# Substitutions in a minibinder against a Kordiimonas recombinase family protein

The target is a recombinase family protein from Kordiimonas, possibly a single domain of it.

Target sequence: MATIRTGPAPYGYKREEGRLALVPDEVSVIQYIFELFVKHERRKIVCDILYAEKKTTRSGSSFTSPSVTRILENKYVLGIDGEAEQIISDNLWKKCQLILQSQEGKGGAPRKPTNLFAGITHCGCGQKMRVPTNTATKKYVCSDCTTKIPSDALEEIFVAQLESYPLPEVIRPRGQTLLDVWTGLEDFEQKRKLVESITKRIDVTENKVTCSLILL

Starting binder: DDEDFLAFAFAPALFRLLRENGGGISIVFENDGGYLWARLHFDDDGRPYLEFSFNWRPFLRFRREMRRRRRQ

All structures and outcomes here are computed predictions, and none has been confirmed by experiment.

## 1. p.Phe8Arg

The prediction for p.Phe8Arg is probably no real difference in affinity. Binder position 8, in helix 1, makes no steady target contact as either an aromatic or a charged residue. Binder Phe59 loses its contact with target Ile157 at no evident cost. The starting design remains the parent.

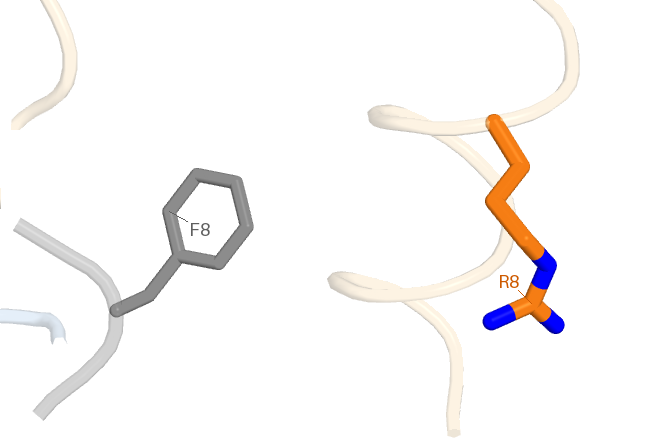
Close-up of p.Phe8Arg, with the parent laid onto the mutant pose: the old side chain is gray, the new one orange, and target residues, otherwise blue, are too distant to draw. Only one of the repeated predictions is pictured each time, with dashes for its possible hydrogen bonds; the text counts only contacts that most of the models share.

## 2. p.Ala13Glu, p.Glu20Ala and p.Leu50Val

Predicted engagement of the target intensifies with p.Ala13Glu, p.Glu20Ala and p.Leu50Val. Neither helix 2 position, 13 or 20, has a steady target contact. In strand 3, binder Val50 keeps leucine's backbone hydrogen bond to target Leu213 and its packing against target Leu215. Binder Trp56 gains contact with target Pro150. No substitution can be credited alone, and all three pass into the new parent.

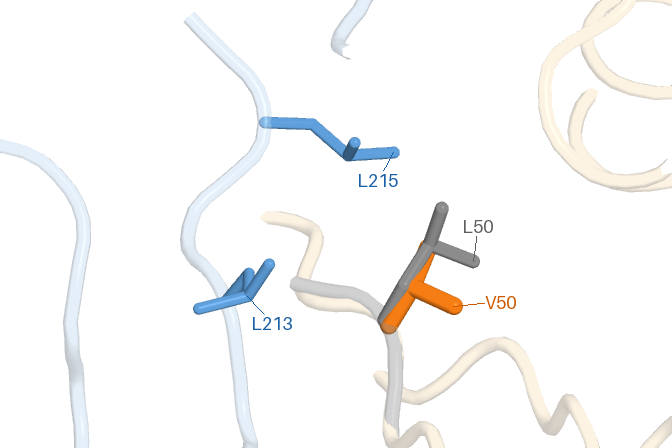
The p.Leu50Val site with target Leu213 and Leu215.

## 3. p.Trp56Lys

When p.Trp56Lys is modeled, the complex is destabilized. The parent's Trp56, in helix 3, lies against target Ile149, Pro150, Ile157 and Asn207 through Val209. The mutant cannot be placed reliably, but a flexible, charged lysine is presumably a poor replacement for a broad ring on this largely nonpolar surface.

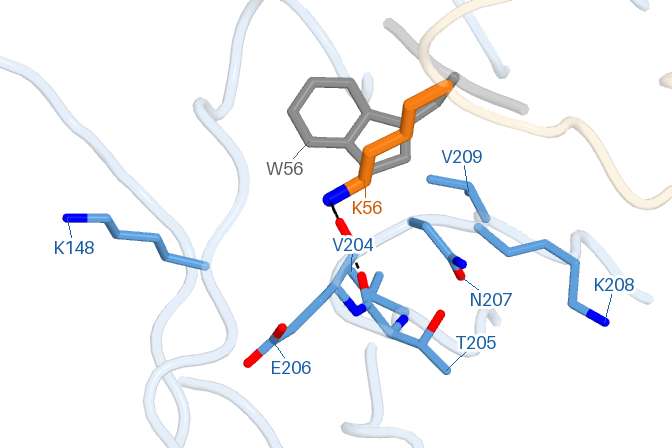
The p.Trp56Lys site with target Lys148 and Val204 through Val209.

## 4. p.Val50Phe, p.Arg63Lys and p.Arg64Ile

Together, p.Val50Phe, p.Arg63Lys and p.Arg64Ile bring a large predicted loss in affinity. In the parent, Val50 touches target Leu215, while in helix 3 Arg63 rests on target Ala160 and Arg64 forms a salt bridge with target Glu156. Isoleucine cannot keep that bridge, and phenylalanine may crowd the strand. The mutant's pose is uncertain, and these effects cannot be separated.

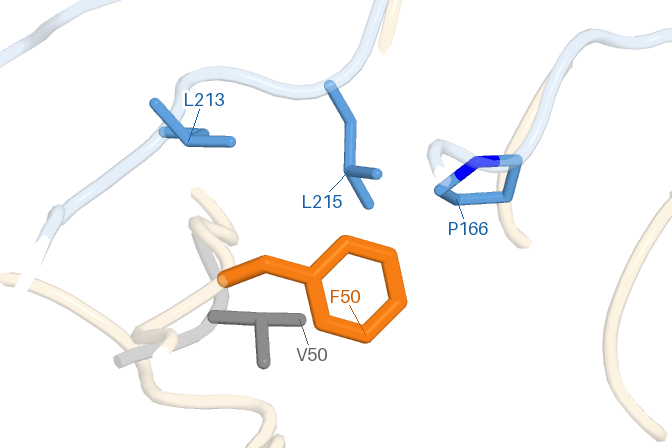
The p.Val50Phe site with target Pro166, Leu213 and Leu215.

## 5. p.Leu17Arg

The p.Leu17Arg mutant is predicted to engage the target more strongly and becomes the parent. Neither side chain at this helix 2 position makes steady contact with the target. Binder Leu6 newly meets target Gln161, so the effect may be indirect, but the local contacts do not explain it.

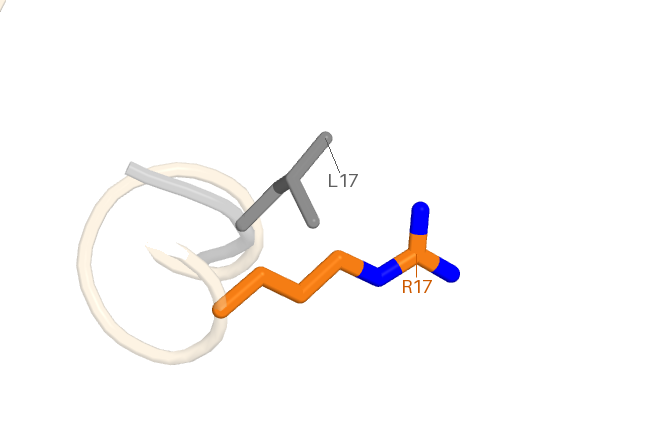
The p.Leu17Arg site, with no target residue near enough to draw.

## 6. p.Ala7Thr, p.Pro48Phe and p.Tyr49Met

With p.Ala7Thr, p.Pro48Phe and p.Tyr49Met, the modeled complex is greatly destabilized. Binder position 7 still grazes target Ser164, and Phe48 keeps proline's contacts with target Leu215. Binder Met49 retains target Lys200 and adds Ser212 through Ile214, while binder Leu6 and Phe10 lose target Gln161 and Ser164, respectively. The loss of proline's rigidity may matter, but no cause is isolated.

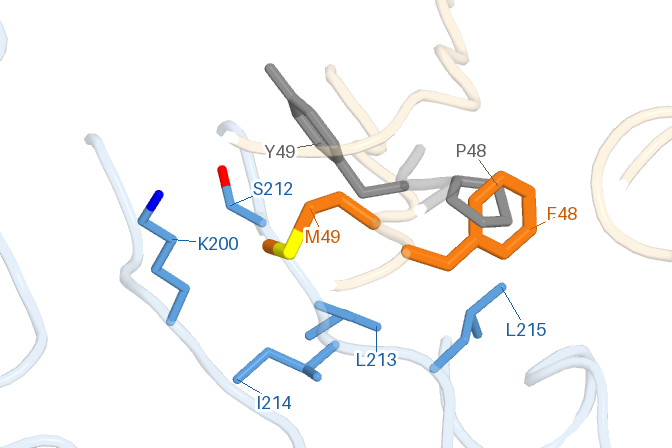
The p.Tyr49Met and p.Pro48Phe sites with target Lys200 and Ser212 through Leu215.

## 7. p.Glu51Gln

For p.Glu51Gln, the expectation is a loss in affinity. In strand 3, binder Gln51 keeps glutamate's contact with target Ser212, adds a hydrogen bond to it and reaches target Thr210. These gains do not explain the result, although binder Phe10 parting from target Leu215 may contribute.

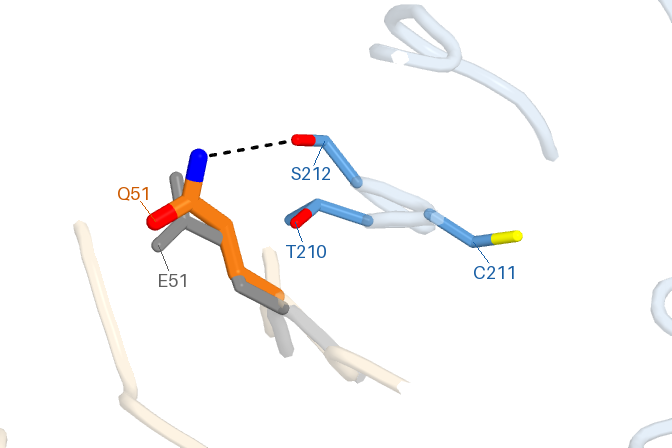
The p.Glu51Gln site with target Thr210, Cys211 and Ser212.

## 8. p.Arg63Met

Computed engagement wanes with p.Arg63Met. Methionine rests on target Ala160 just as arginine does, so that contact alone gives no explanation. A positive charge may suit the neighborhood of target Glu156. Binder Leu6 and Phe10 also lose target Gln161 and Leu215, respectively.

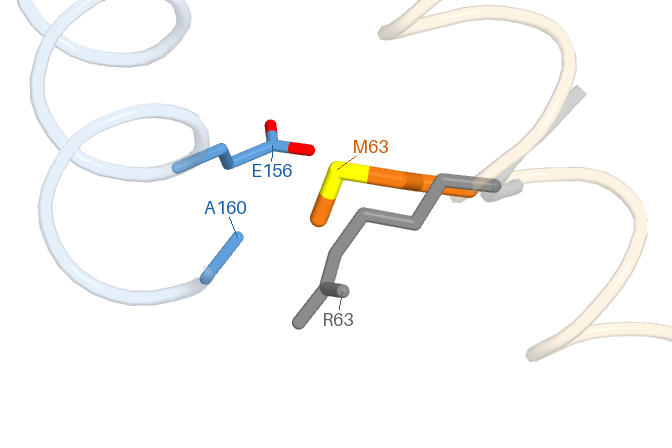
The p.Arg63Met site with target Glu156 and Ala160.

## 9. p.Phe10Ala

Modeling p.Phe10Ala gives a less stable complex. From helix 1, the parent's Phe10 covers target Ser164, Tyr165, Pro166 and Leu215, whereas alanine offers only a backbone hydrogen bond to Ser164. Binder Phe15 picks up target Tyr165 and Pro166, apparently without making up for the missing ring.

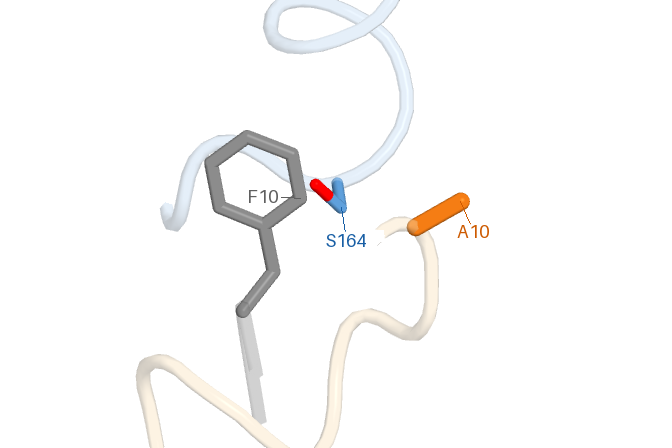
The p.Phe10Ala site with target Ser164, the parent laid onto the mutant pose.

## 10. p.Phe10Tyr

The prediction for p.Phe10Tyr is a large loss in affinity. Tyrosine only brushes target Ser164 and Tyr165 and gives up phenylalanine's packing against target Pro166 and Leu215. Its hydroxyl probably fits this patch poorly. Taken with the alanine mutant, this suggests a preference for a ring with no polar tip.

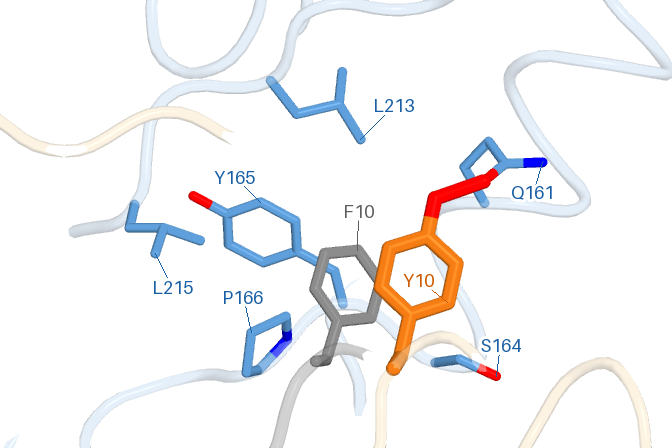
The p.Phe10Tyr site with target Ser164, Tyr165, Pro166 and Leu215 among the residues drawn.

## 11. p.Phe54Trp

Predicted engagement falls sharply with p.Phe54Trp. In strand 3, tryptophan keeps phenylalanine's contacts with target Ile157 and Gln161 and the backbone bond to target Val209, and it adds a hydrogen bond to Gln161. However, binder Leu60 loses target Ile157, suggesting that the larger ring disturbs neighboring packing.

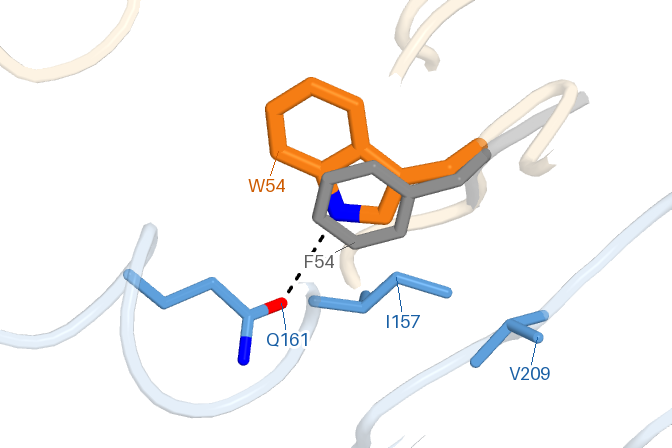
The p.Phe54Trp site with target Ile157, Gln161 and Val209.

## 12. p.Val50Trp

When p.Val50Trp is modeled, the complex is strongly destabilized. The backbone bond to target Leu213 and the contact with target Leu215 both persist, leaving the loss unexplained by contacts. Since leucine and valine are accommodated here, a bulky aromatic may strain the binder's fold or its fit.

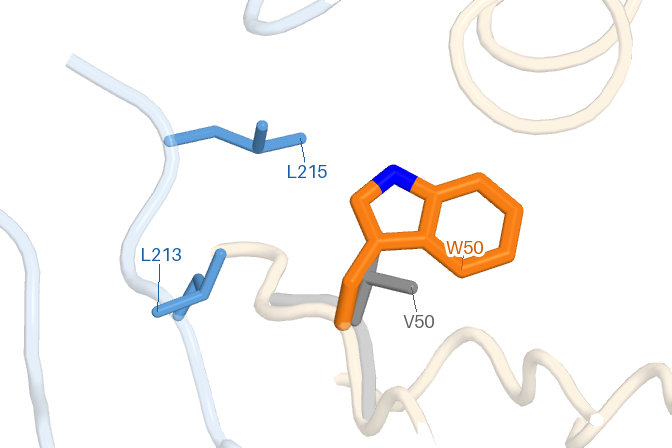
The p.Val50Trp site with target Leu213 and Leu215.

## 13. p.Phe52Tyr

A loss in affinity is expected for p.Phe52Tyr. This strand 3 residue keeps its backbone bond to target Cys211, but its packing shifts from target Gln161 to Leu213, and binder Phe10 loses target Leu215. The added hydroxyl may be costly to bury.

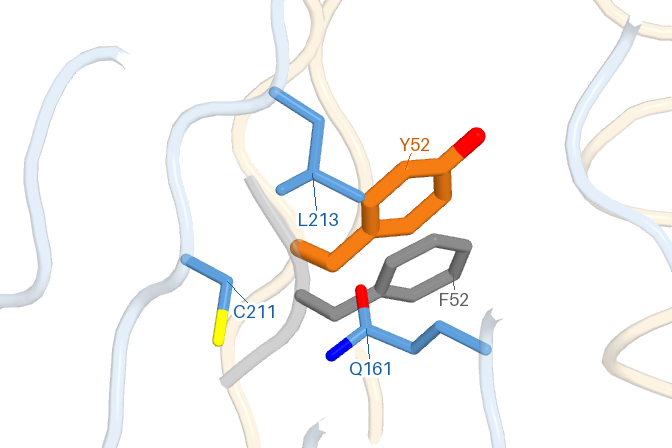
The p.Phe52Tyr site with target Gln161, Cys211 and Leu213, the parent laid onto the mutant pose.

## 14. p.Phe15Trp

Modeled engagement weakens with p.Phe15Trp. From helix 2, tryptophan retains phenylalanine's contact with target Leu215 and also reaches target Pro166. Binder Phe10 meanwhile trades target Leu215 for Gln161, so the two rings may be competing for one patch.

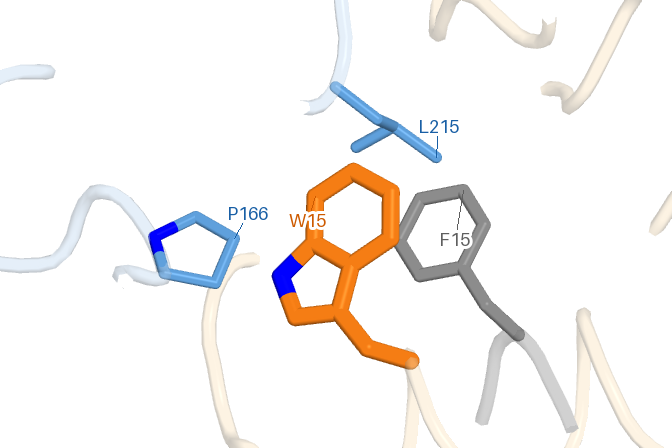
The p.Phe15Trp site with target Pro166 and Leu215, the parent laid onto the mutant pose.

## 15. p.Tyr49Glu

With p.Tyr49Glu, the modeled complex is stabilized, and this mutant becomes the parent. Where tyrosine in strand 3 simply lies against target Lys200, glutamate forms a salt bridge with it. Charge pairing probably accounts for the gain, which comes even though binder Leu6 loses target Gln161.

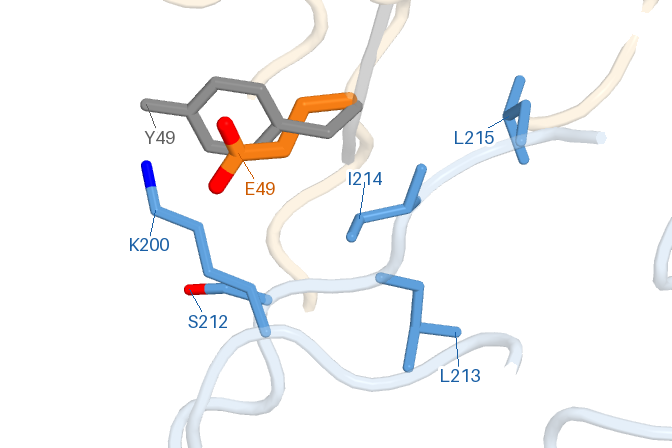
The p.Tyr49Glu site with target Lys200 and Ser212 through Leu215.

## 16. p.Phe54Tyr

The prediction for p.Phe54Tyr is a loss in affinity. Tyrosine preserves the contacts with target Ile157, Gln161 and Val209 and, like tryptophan, adds a hydrogen bond to Gln161. Binder Phe52, Trp56 and Phe59 lose target Gln161, Ala153 and Ile157, respectively. Again, a larger ring seems to gain a polar bond at the expense of nearby packing.

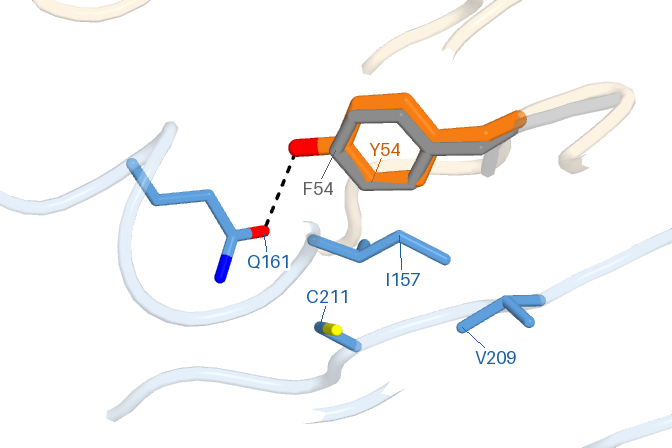
The p.Phe54Tyr site with target Ile157, Gln161, Val209 and Cys211.

## 17. p.Ala7Ile, p.Phe10Gln and p.Glu51Lys

Predicted engagement drops steeply with p.Ala7Ile, p.Phe10Gln and p.Glu51Lys. In the parent, Ala7 grazes target Ser164, Phe10 covers the patch around target Pro166, and Glu51 touches target Ser212. The mutant has no dependable pose. Removing the ring and the negative charge echoes earlier losses at binder positions 10 and 51, but each substitution's share is unknown.

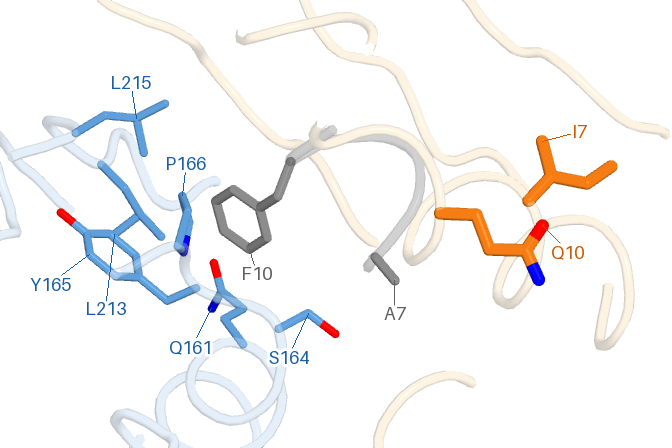
The p.Phe10Gln and p.Ala7Ile sites with target residues including Ser164 through Pro166, the mutant laid onto the parent's pose.

## The resulting design

The best design is mutant 15, which carries p.Ala13Glu, p.Leu17Arg, p.Glu20Ala, p.Tyr49Glu and p.Leu50Val. It is predicted to bind far better than the starting design, through a confidently modeled interface.

Final binder: DDEDFLAFAFAPELFRRLRANGGGISIVFENDGGYLWARLHFDDDGRPEVEFSFNWRPFLRFRREMRRRRRQ

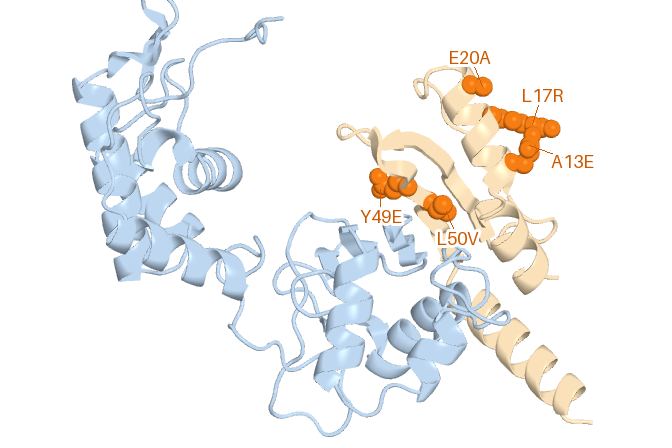
The final complex, with the target pale blue, the binder pale orange and side chains that differ from the start as orange spheres.

## What the predictions favor

The favored binder pairs its strand 3 with the target's strand, through backbone hydrogen bonds from binder positions 48, 50, 52 and 54 to target Leu215, Leu213, Cys211 and Val209. Along it, the predictions favor a modest aliphatic side chain at 50 and phenylalanine at 52 and 54. Binder Phe10 and Phe15 cover the patch around target Leu215, while binder Trp56 supplies a broad ring against target Ile149, Pro150 and Ile157.

Among charged binder residues, the predictions favor glutamate at 49, opposite target Lys200, and retaining Glu51 and Arg63, though the reasons for these last two are unclear. Binder Arg64 pairs with target Glu156 but is never varied alone.

The changes to avoid are removing the ring at binder position 10 or 56, adding a hydroxyl at 10, 52 or 54, and placing tryptophan at 15, 50 or 54. An extra hydrogen bond or contact does not by itself raise predicted affinity, particularly when neighboring nonpolar packing is lost.